# A nanobody against a nematode C-type lectin domain

The target is a C-type lectin domain-containing protein from Strongyloidea: MTVYSTCLAFSVYFGTVANQENFADAEDECMRIGGHLPSISNAFENAAVQNAVQKLLGTNFGGKIIIGYSNLMNKGFTWSDGNPSKYTNWAPGEPVTAVGGVAWMDFLTGWWNTAAPLATSHFICALPSHRINC

The starting binder is a 122-residue nanobody: QVQLQESGGGLVQAGGSLRLSCAASGTTSSILVSGWYRQAPGKEREFVATISRNGGTDYADSVKGRFTISRDNAKNTVYLQMNSLKPEDTAVYYCAVNLNPVVNGDGPDFYWGQGTQVTVSS

Predicted structure:
Amino acid sequence: MTVYSTCLAFSVYFGTVANQENFADAEDECMRIGGHLPSISNAFENAAVQNAVQKLLGTNFGGKIIIGYSNLMNKGFTWSDGNPSKYTNWAPGEPVTAVGGVAWMDFLTGWWNTAAPLATSHFICALPSHRINC
Amino acid sequence: QVQLQESGGGLVQAGGSLRLSCAASGTTSSILVSGWYRQAPGKEREFVATISRNGGTDYADSVKGRFTISRDNAKNTVYLQMNSLKPEDTAVYYCAVNLNPVVNGDGPDFYWGQGTQVTVSS
Repeated sequence: MTVYSTCLAFSVYFGTVANQENFADAEDECMRIGGHLPSISNAFENAAVQNAVQKLLGTNFGGKIIIGYSNLMNKGFTWSDGNPSKYTNWAPGEPVTAVGGVAWMDFLTGWWNTAAPLATSHFICALPSHRINC
Repeated sequence: QVQLQESGGGLVQAGGSLRLSCAASGTTSSILVSGWYRQAPGKEREFVATISRNGGTDYADSVKGRFTISRDNAKNTVYLQMNSLKPEDTAVYYCAVNLNPVVNGDGPDFYWGQGTQVTVSS
């Protein structure tokens, strides 16, 4: 398990290139280590996730990862870690609700697309961290 | 690889305005997102505003409608226009950037400025 931390200092990220799961199983794996799939509250955090993916997973796996945003409860999209943020970075034409109820991020562009809940992809986990100075 | 210099802070009466500037130098072509955080005494740094390379902007709810972020690409400078200032806006304001990891390579991905003090008196 590889660790990446940013100067934003609210998350520490973990991931390996070998891990591919659907949304629910990825979230369960993150919870087992005390974290969640990443939540994203602004463009700085979106870029932090992109950077973490490159550092932890590289670019060879096809370019998309699971983030913690889903509409599995049919009450609108929410973050699995309970983050109340309404920030989104959907790609043009997204979200496409006929495709599914979970969000993936293209780490090269930072844009999000919907995916079917059982579709699998790579992921990273975010854990809260205390504040760090840069 | 990137250096940031904030300016424009100071003391202002409630209801007043200030304009903060953040000049970037170095390998600025790799900047993906620019923006501002602030830190009040005894509190953690909090997000204020971002402007992305494509011009998209985003704001914290507490400043939405009062603050405007903009950019002058020719000067590599980002601005934060702060109107209708309140005492609760008192903080050190930090300019920040995230670099594109594909372009940046092995260097740090995130840079802070040194901060500029904004004080809003009642």

Numbering is sequential along each chain and follows no antibody scheme. All structures are computer models, and every effect on binding is predicted from them rather than measured.

The site is a helical stretch of the target, from Ala43 to Lys55, with neighboring loops. Target Phe44 is surrounded by nanobody Val33, Tyr37, Phe47, Thr50, Ala96 and Phe110. Farther along, CDR3, the third binding loop, meets the target's polar Gln50, Asn51 and Gln54.

## Around target Ala43, Phe44 and Ala47

Round 1 makes the replacement N98L in CDR3, where Asn98 rests against target Ala47. The starting design, as the current lead, is predicted to remain by far the better binder. The variant has no reliable bound arrangement, so contacts cannot explain the loss.

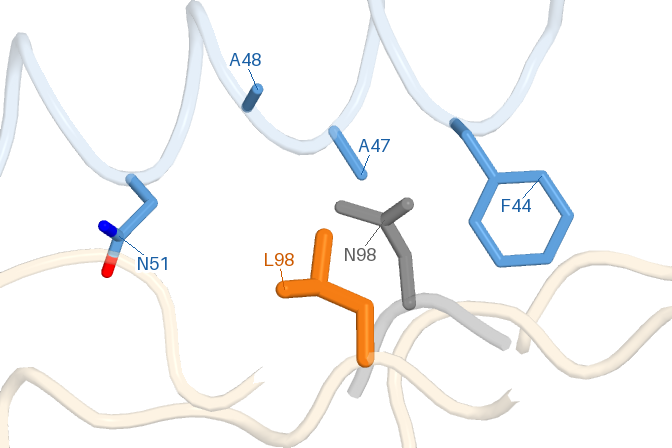
N98L is shown with the old side chain in gray, the new one in orange and target Phe44, Ala47, Ala48 and Asn51 in blue. Dashes in these pictures mark polar contacts in a single prediction; a bond that most other predictions lack is treated as absent in the text.

Round 2 combines V33L, G35V and P101S. In CDR1, Val33 contacts target Ala43 and Phe44, and Gly35 grazes Phe44. In CDR3, Pro101 lies against target Gln50, Asn51 and Gln54, its backbone hydrogen-bonded to Gln54. The predicted interface is far worse than the current lead's. No dependable pose emerges; crowding near target Phe44 is possible, but no single replacement can be blamed.

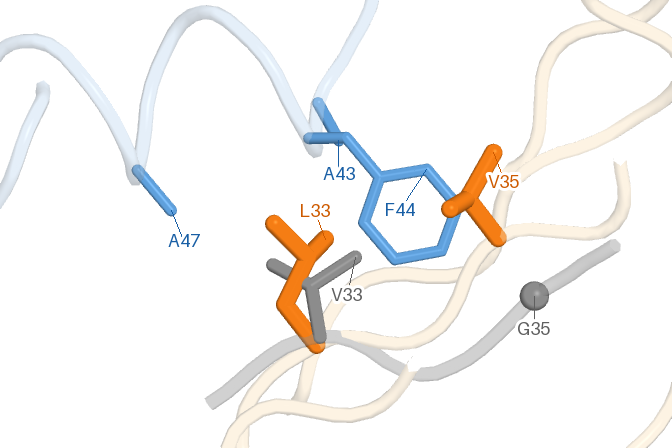
V33L and G35V are overlaid on the earlier pose beside target Ala43, Phe44 and Ala47.

Round 3 tries S52L in CDR2, where Ser52 has no consistent target contact. The nanobody is now predicted to bind more readily, and this becomes the current lead. Leu52 brushes target Ala43, while Leu32, Asp58 and Pro101 ease away from target Ala47, Tyr87 and Gln54, respectively. Extra nonpolar cover may help, though the contacts hardly explain the gain.

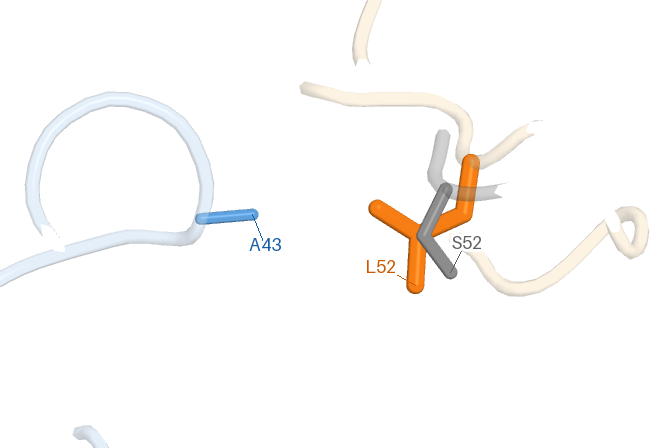
S52L is shown beside target Ala43.

Round 4 joins G35I, N98V and P101Q. Gly35 skims target Phe44, Asn98 contacts target Phe44 and Ala47, and Pro101 meets target Gln50 and Asn51 while bonding to Gln54. Predicted binding worsens greatly. The model cannot place the variant securely, and the three effects cannot be separated.

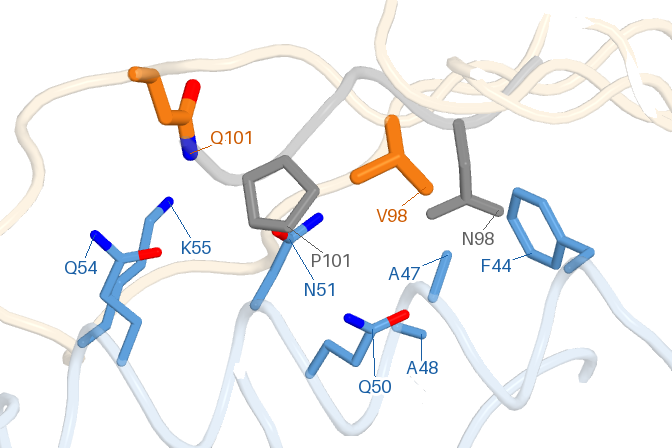
N98V and P101Q are shown along the target stretch from Phe44 to Lys55.

## The edges at target Lys55 and Tyr87

Round 5 introduces D106V in CDR3, where Asp106 lightly touches target Lys55. The replacement is predicted to be highly unfavorable for binding. No clear pose results. Valine may suit this loop less well than an acidic residue near a lysine.

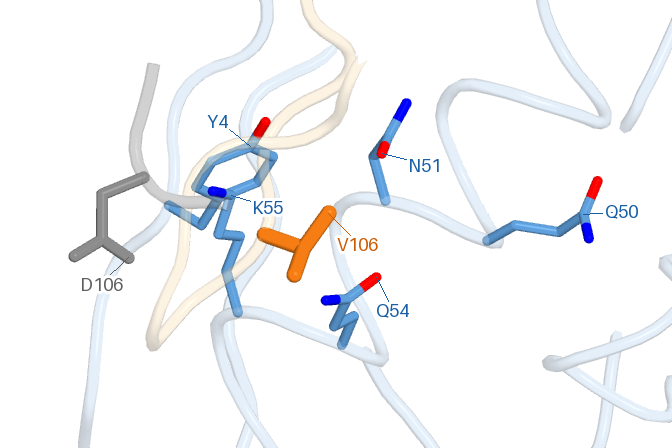
D106V is overlaid on the earlier pose near target Asn51, Gln54 and Lys55.

Round 6 makes D58L in CDR2, where Asp58 just reaches target Tyr87. If this replacement is made, the current lead is expected to be much the stronger binder. The variant's placement is uncertain, but the loss suggests that the carboxylate matters more than its faint contact implies.

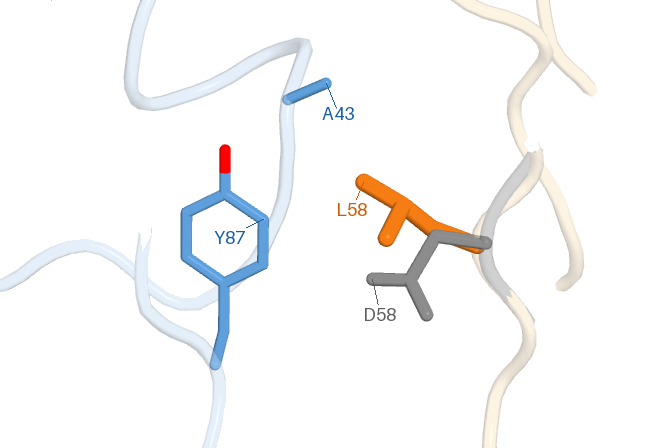
D58L is overlaid on the earlier pose beside target Ala43 and Tyr87.

## Beside the ring of target Phe44

Round 7 combines S34H, T50K and P101Y. Ser34 in CDR1 grazes target Phe44, Thr50 in CDR2 contacts target Ala43 and Phe44, and Pro101 meets target Gln50, Asn51 and Gln54. The computed interface is much poorer than the current lead's. All three side chains grow, so crowding is plausible, but there is no trustworthy pose to confirm it.

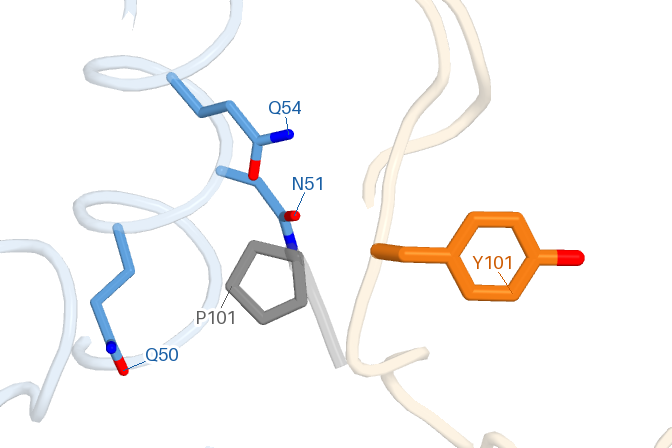
P101Y is overlaid on the earlier pose beside target Gln50, Asn51 and Gln54.

Round 8 changes only that serine at the margin of target Phe44, with S34M. The nanobody is predicted to bind about as before, and the current lead stays. Met34 also only skims the ring, while framework Phe47 loses its contact with it.

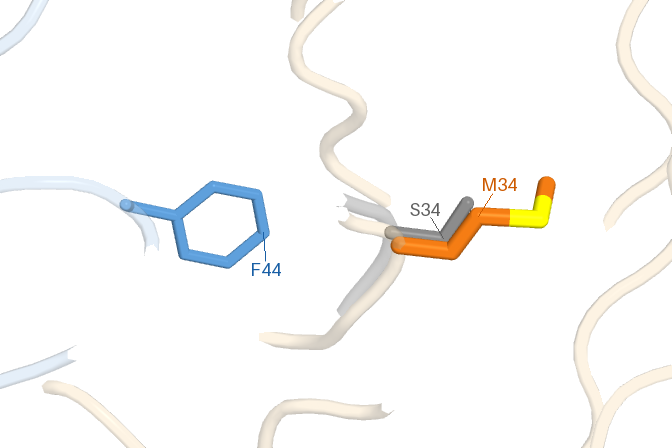
S34M is shown beside target Phe44.

Round 9 tries S34W at the same lightly touching serine. Modelled binding worsens sharply. No stable placement is found; the space probably accommodates a flexible methionine but not a bulky, rigid ring.

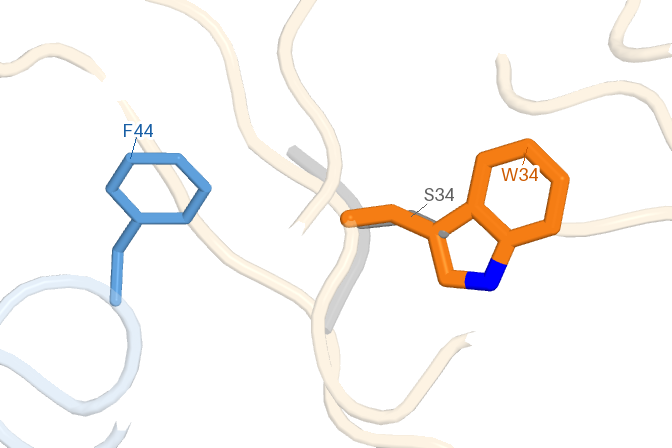
S34W is shown beside target Phe44.

## Around target Asn51

Round 10 makes D109Y in CDR3. Asp109 hydrogen-bonds to target Tyr4 and Asn51 and sits against the latter. The replacement is predicted to be strongly unfavorable. The new contacts are unresolved, but tyrosine probably cannot reproduce the compact carboxylate's bonds.

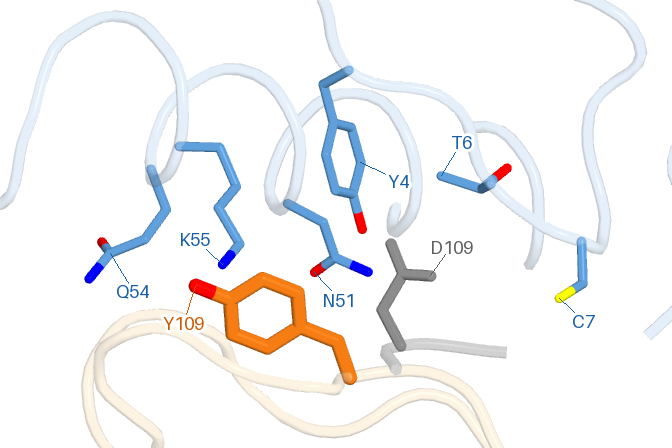
D109Y is shown near target Tyr4, Asn51, Gln54 and Lys55.

Round 11 combines L99F, D106E and F110W in CDR3. Leu99 and Asp106 brush target Asn51 and Lys55, respectively, and Phe110 rests on target Leu8 and Phe44. The current lead is predicted to outperform this variant by a wide margin. With no credible pose, crowding by the larger rings remains a conjecture.

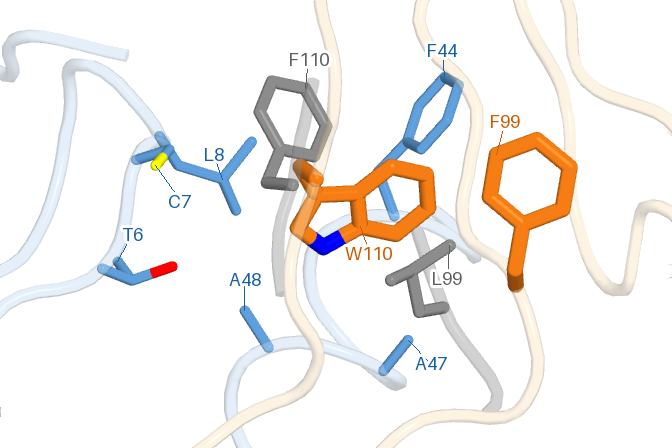
F110W and L99F are overlaid on the earlier pose near target Leu8, Phe44 and Ala47.

Round 12 introduces L32K in CDR1, where Leu32 grazes target Ala47 and Gln50. The predicted interface is better, and the variant becomes the current lead. Lys32 keeps both light contacts and also reaches target Asn51, while Pro101 shifts its packing from target Gln50 to Gln54. A long side chain with a charged tip probably suits this amide-rich surface better than leucine does.

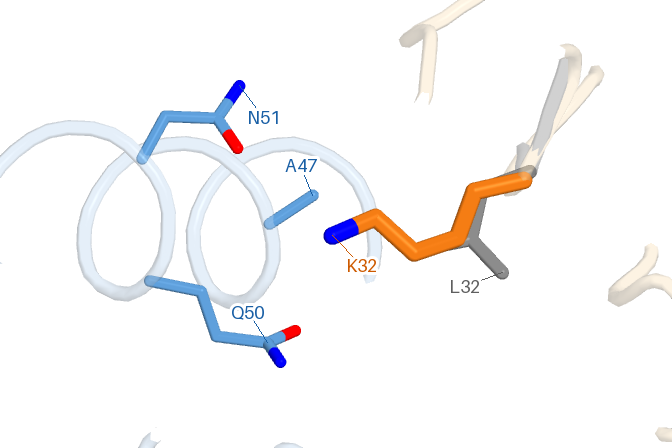
L32K is shown beside target Ala47, Gln50 and Asn51.

Round 13 joins G105E, D109Y and F110L in CDR3. Gly105 skims target Lys55. Asp109 bonds to target Tyr4 and Asn51 and now forms a salt bridge with Lys55, while Phe110 contacts target Cys7, Leu8 and Phe44. The variant is predicted to bind less readily and is set aside. Its pose shifts: Glu105 brushes target Gln54, Tyr109 bonds to that glutamine and leans on target Asn51, and Leu110 retains only target Phe44. The lost salt bridge and reduced nonpolar contact may both contribute.

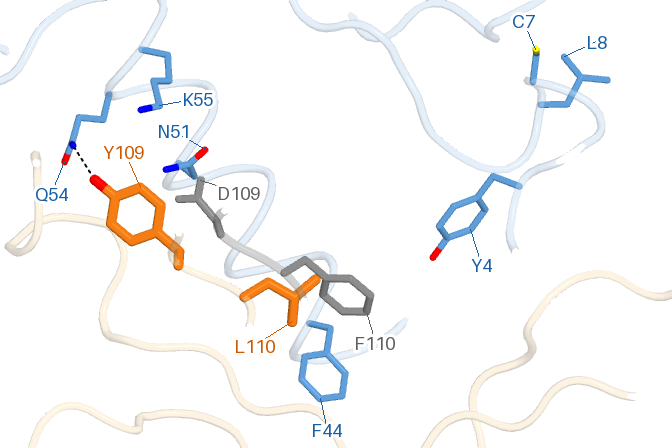
D109Y and F110L are shown near target Tyr4, Leu8, Phe44, Asn51, Gln54 and Lys55.

## CDR3 along the target helix

Round 14 tries P101V, where Pro101 lies against target Asn51 and Gln54. Predicted binding holds roughly level, and the current lead is retained. Val101 keeps both contacts and adds target Lys55, suggesting that another compact nonpolar residue can stand in for proline.

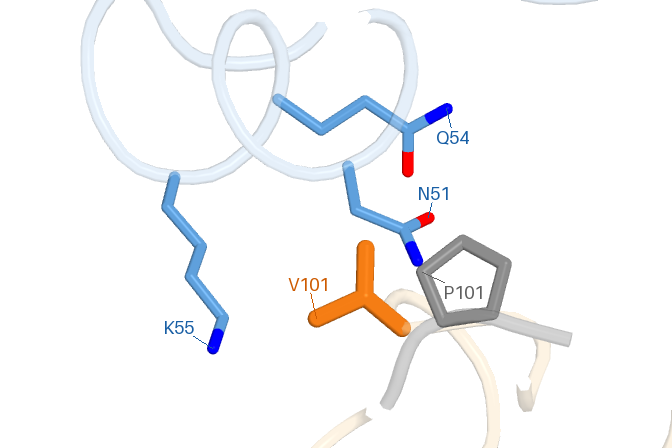
P101V is shown beside target Asn51, Gln54 and Lys55.

Round 15 combines N98L, D106E and G107P. Asn98 contacts target Phe44 and Ala47, Asp106 now has no steady partner, and Gly107 grazes target Lys55. The combination is predicted to favor binding and becomes the current lead. Leu98 spans target Phe44, Ala47, Ala48 and Asn51, while Glu106 and Pro107 add no contacts. Asp58 settles against target Asn42 and Ala43, bonding to the Ala43 backbone. Val33, Phe47 and Asp109 lose packing against target Ala43, Phe44 and Asn51, respectively.

N98L alone fares badly in round 1, so leucine's value apparently depends on its surroundings. Pro107 may stiffen the loop, or the earlier replacements may help, but no variant isolates the cause.

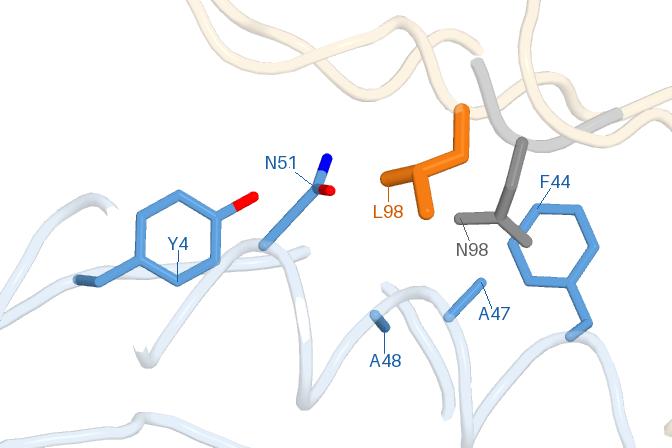
N98L is shown with target Tyr4, Phe44, Ala47, Ala48 and Asn51.

## The whole interface

The best design carries L32K, S52L, N98L, D106E and G107P. Its interface is modelled with confidence, and it is predicted to bind far better than the start.

Its sequence is: QVQLQESGGGLVQAGGSLRLSCAASGTTSSIKVSGWYRQAPGKEREFVATILRNGGTDYADSVKGRFTISRDNAKNTVYLQMNSLKPEDTAVYYCAVLLNPVVNGEPPDFYWGQGTQVTVSS

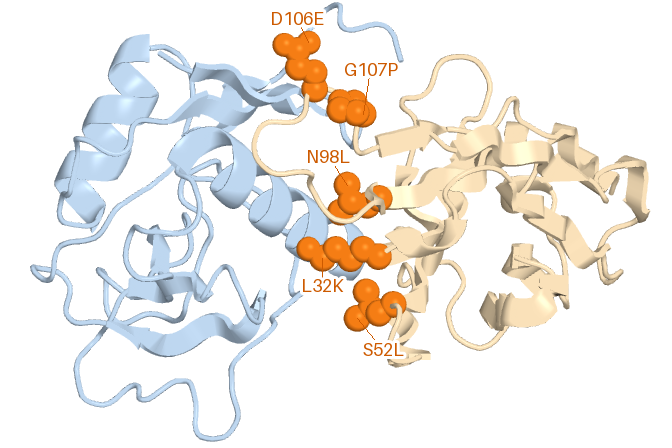
The final complex shows the target in pale blue, the nanobody in pale orange and the changed side chains as orange spheres.

The predictions favor a close-fitting, largely nonpolar surround for target Phe44, supplied by nanobody Val33, Thr50, Ala96, Phe110 and, in this setting, Leu98. Near target Ala43, they favor leucine at nanobody position 52 and a hydrogen-bonding aspartate at 58.

At the other end of the helix, they favor polar partners. Nanobody Lys32, Asp109 and the Leu99 backbone all hydrogen-bond to target Asn51, and Asp109 also pairs with target Lys55. A compact proline or valine serves at nanobody position 101.

The predictions disfavor tryptophan at nanobody position 34, and the loss of acidic side chains through D58L, D106V or D109Y. Combinations that enlarge nanobody Gly35, Thr50 or Phe110 also fare poorly, although the individual causes remain unresolved.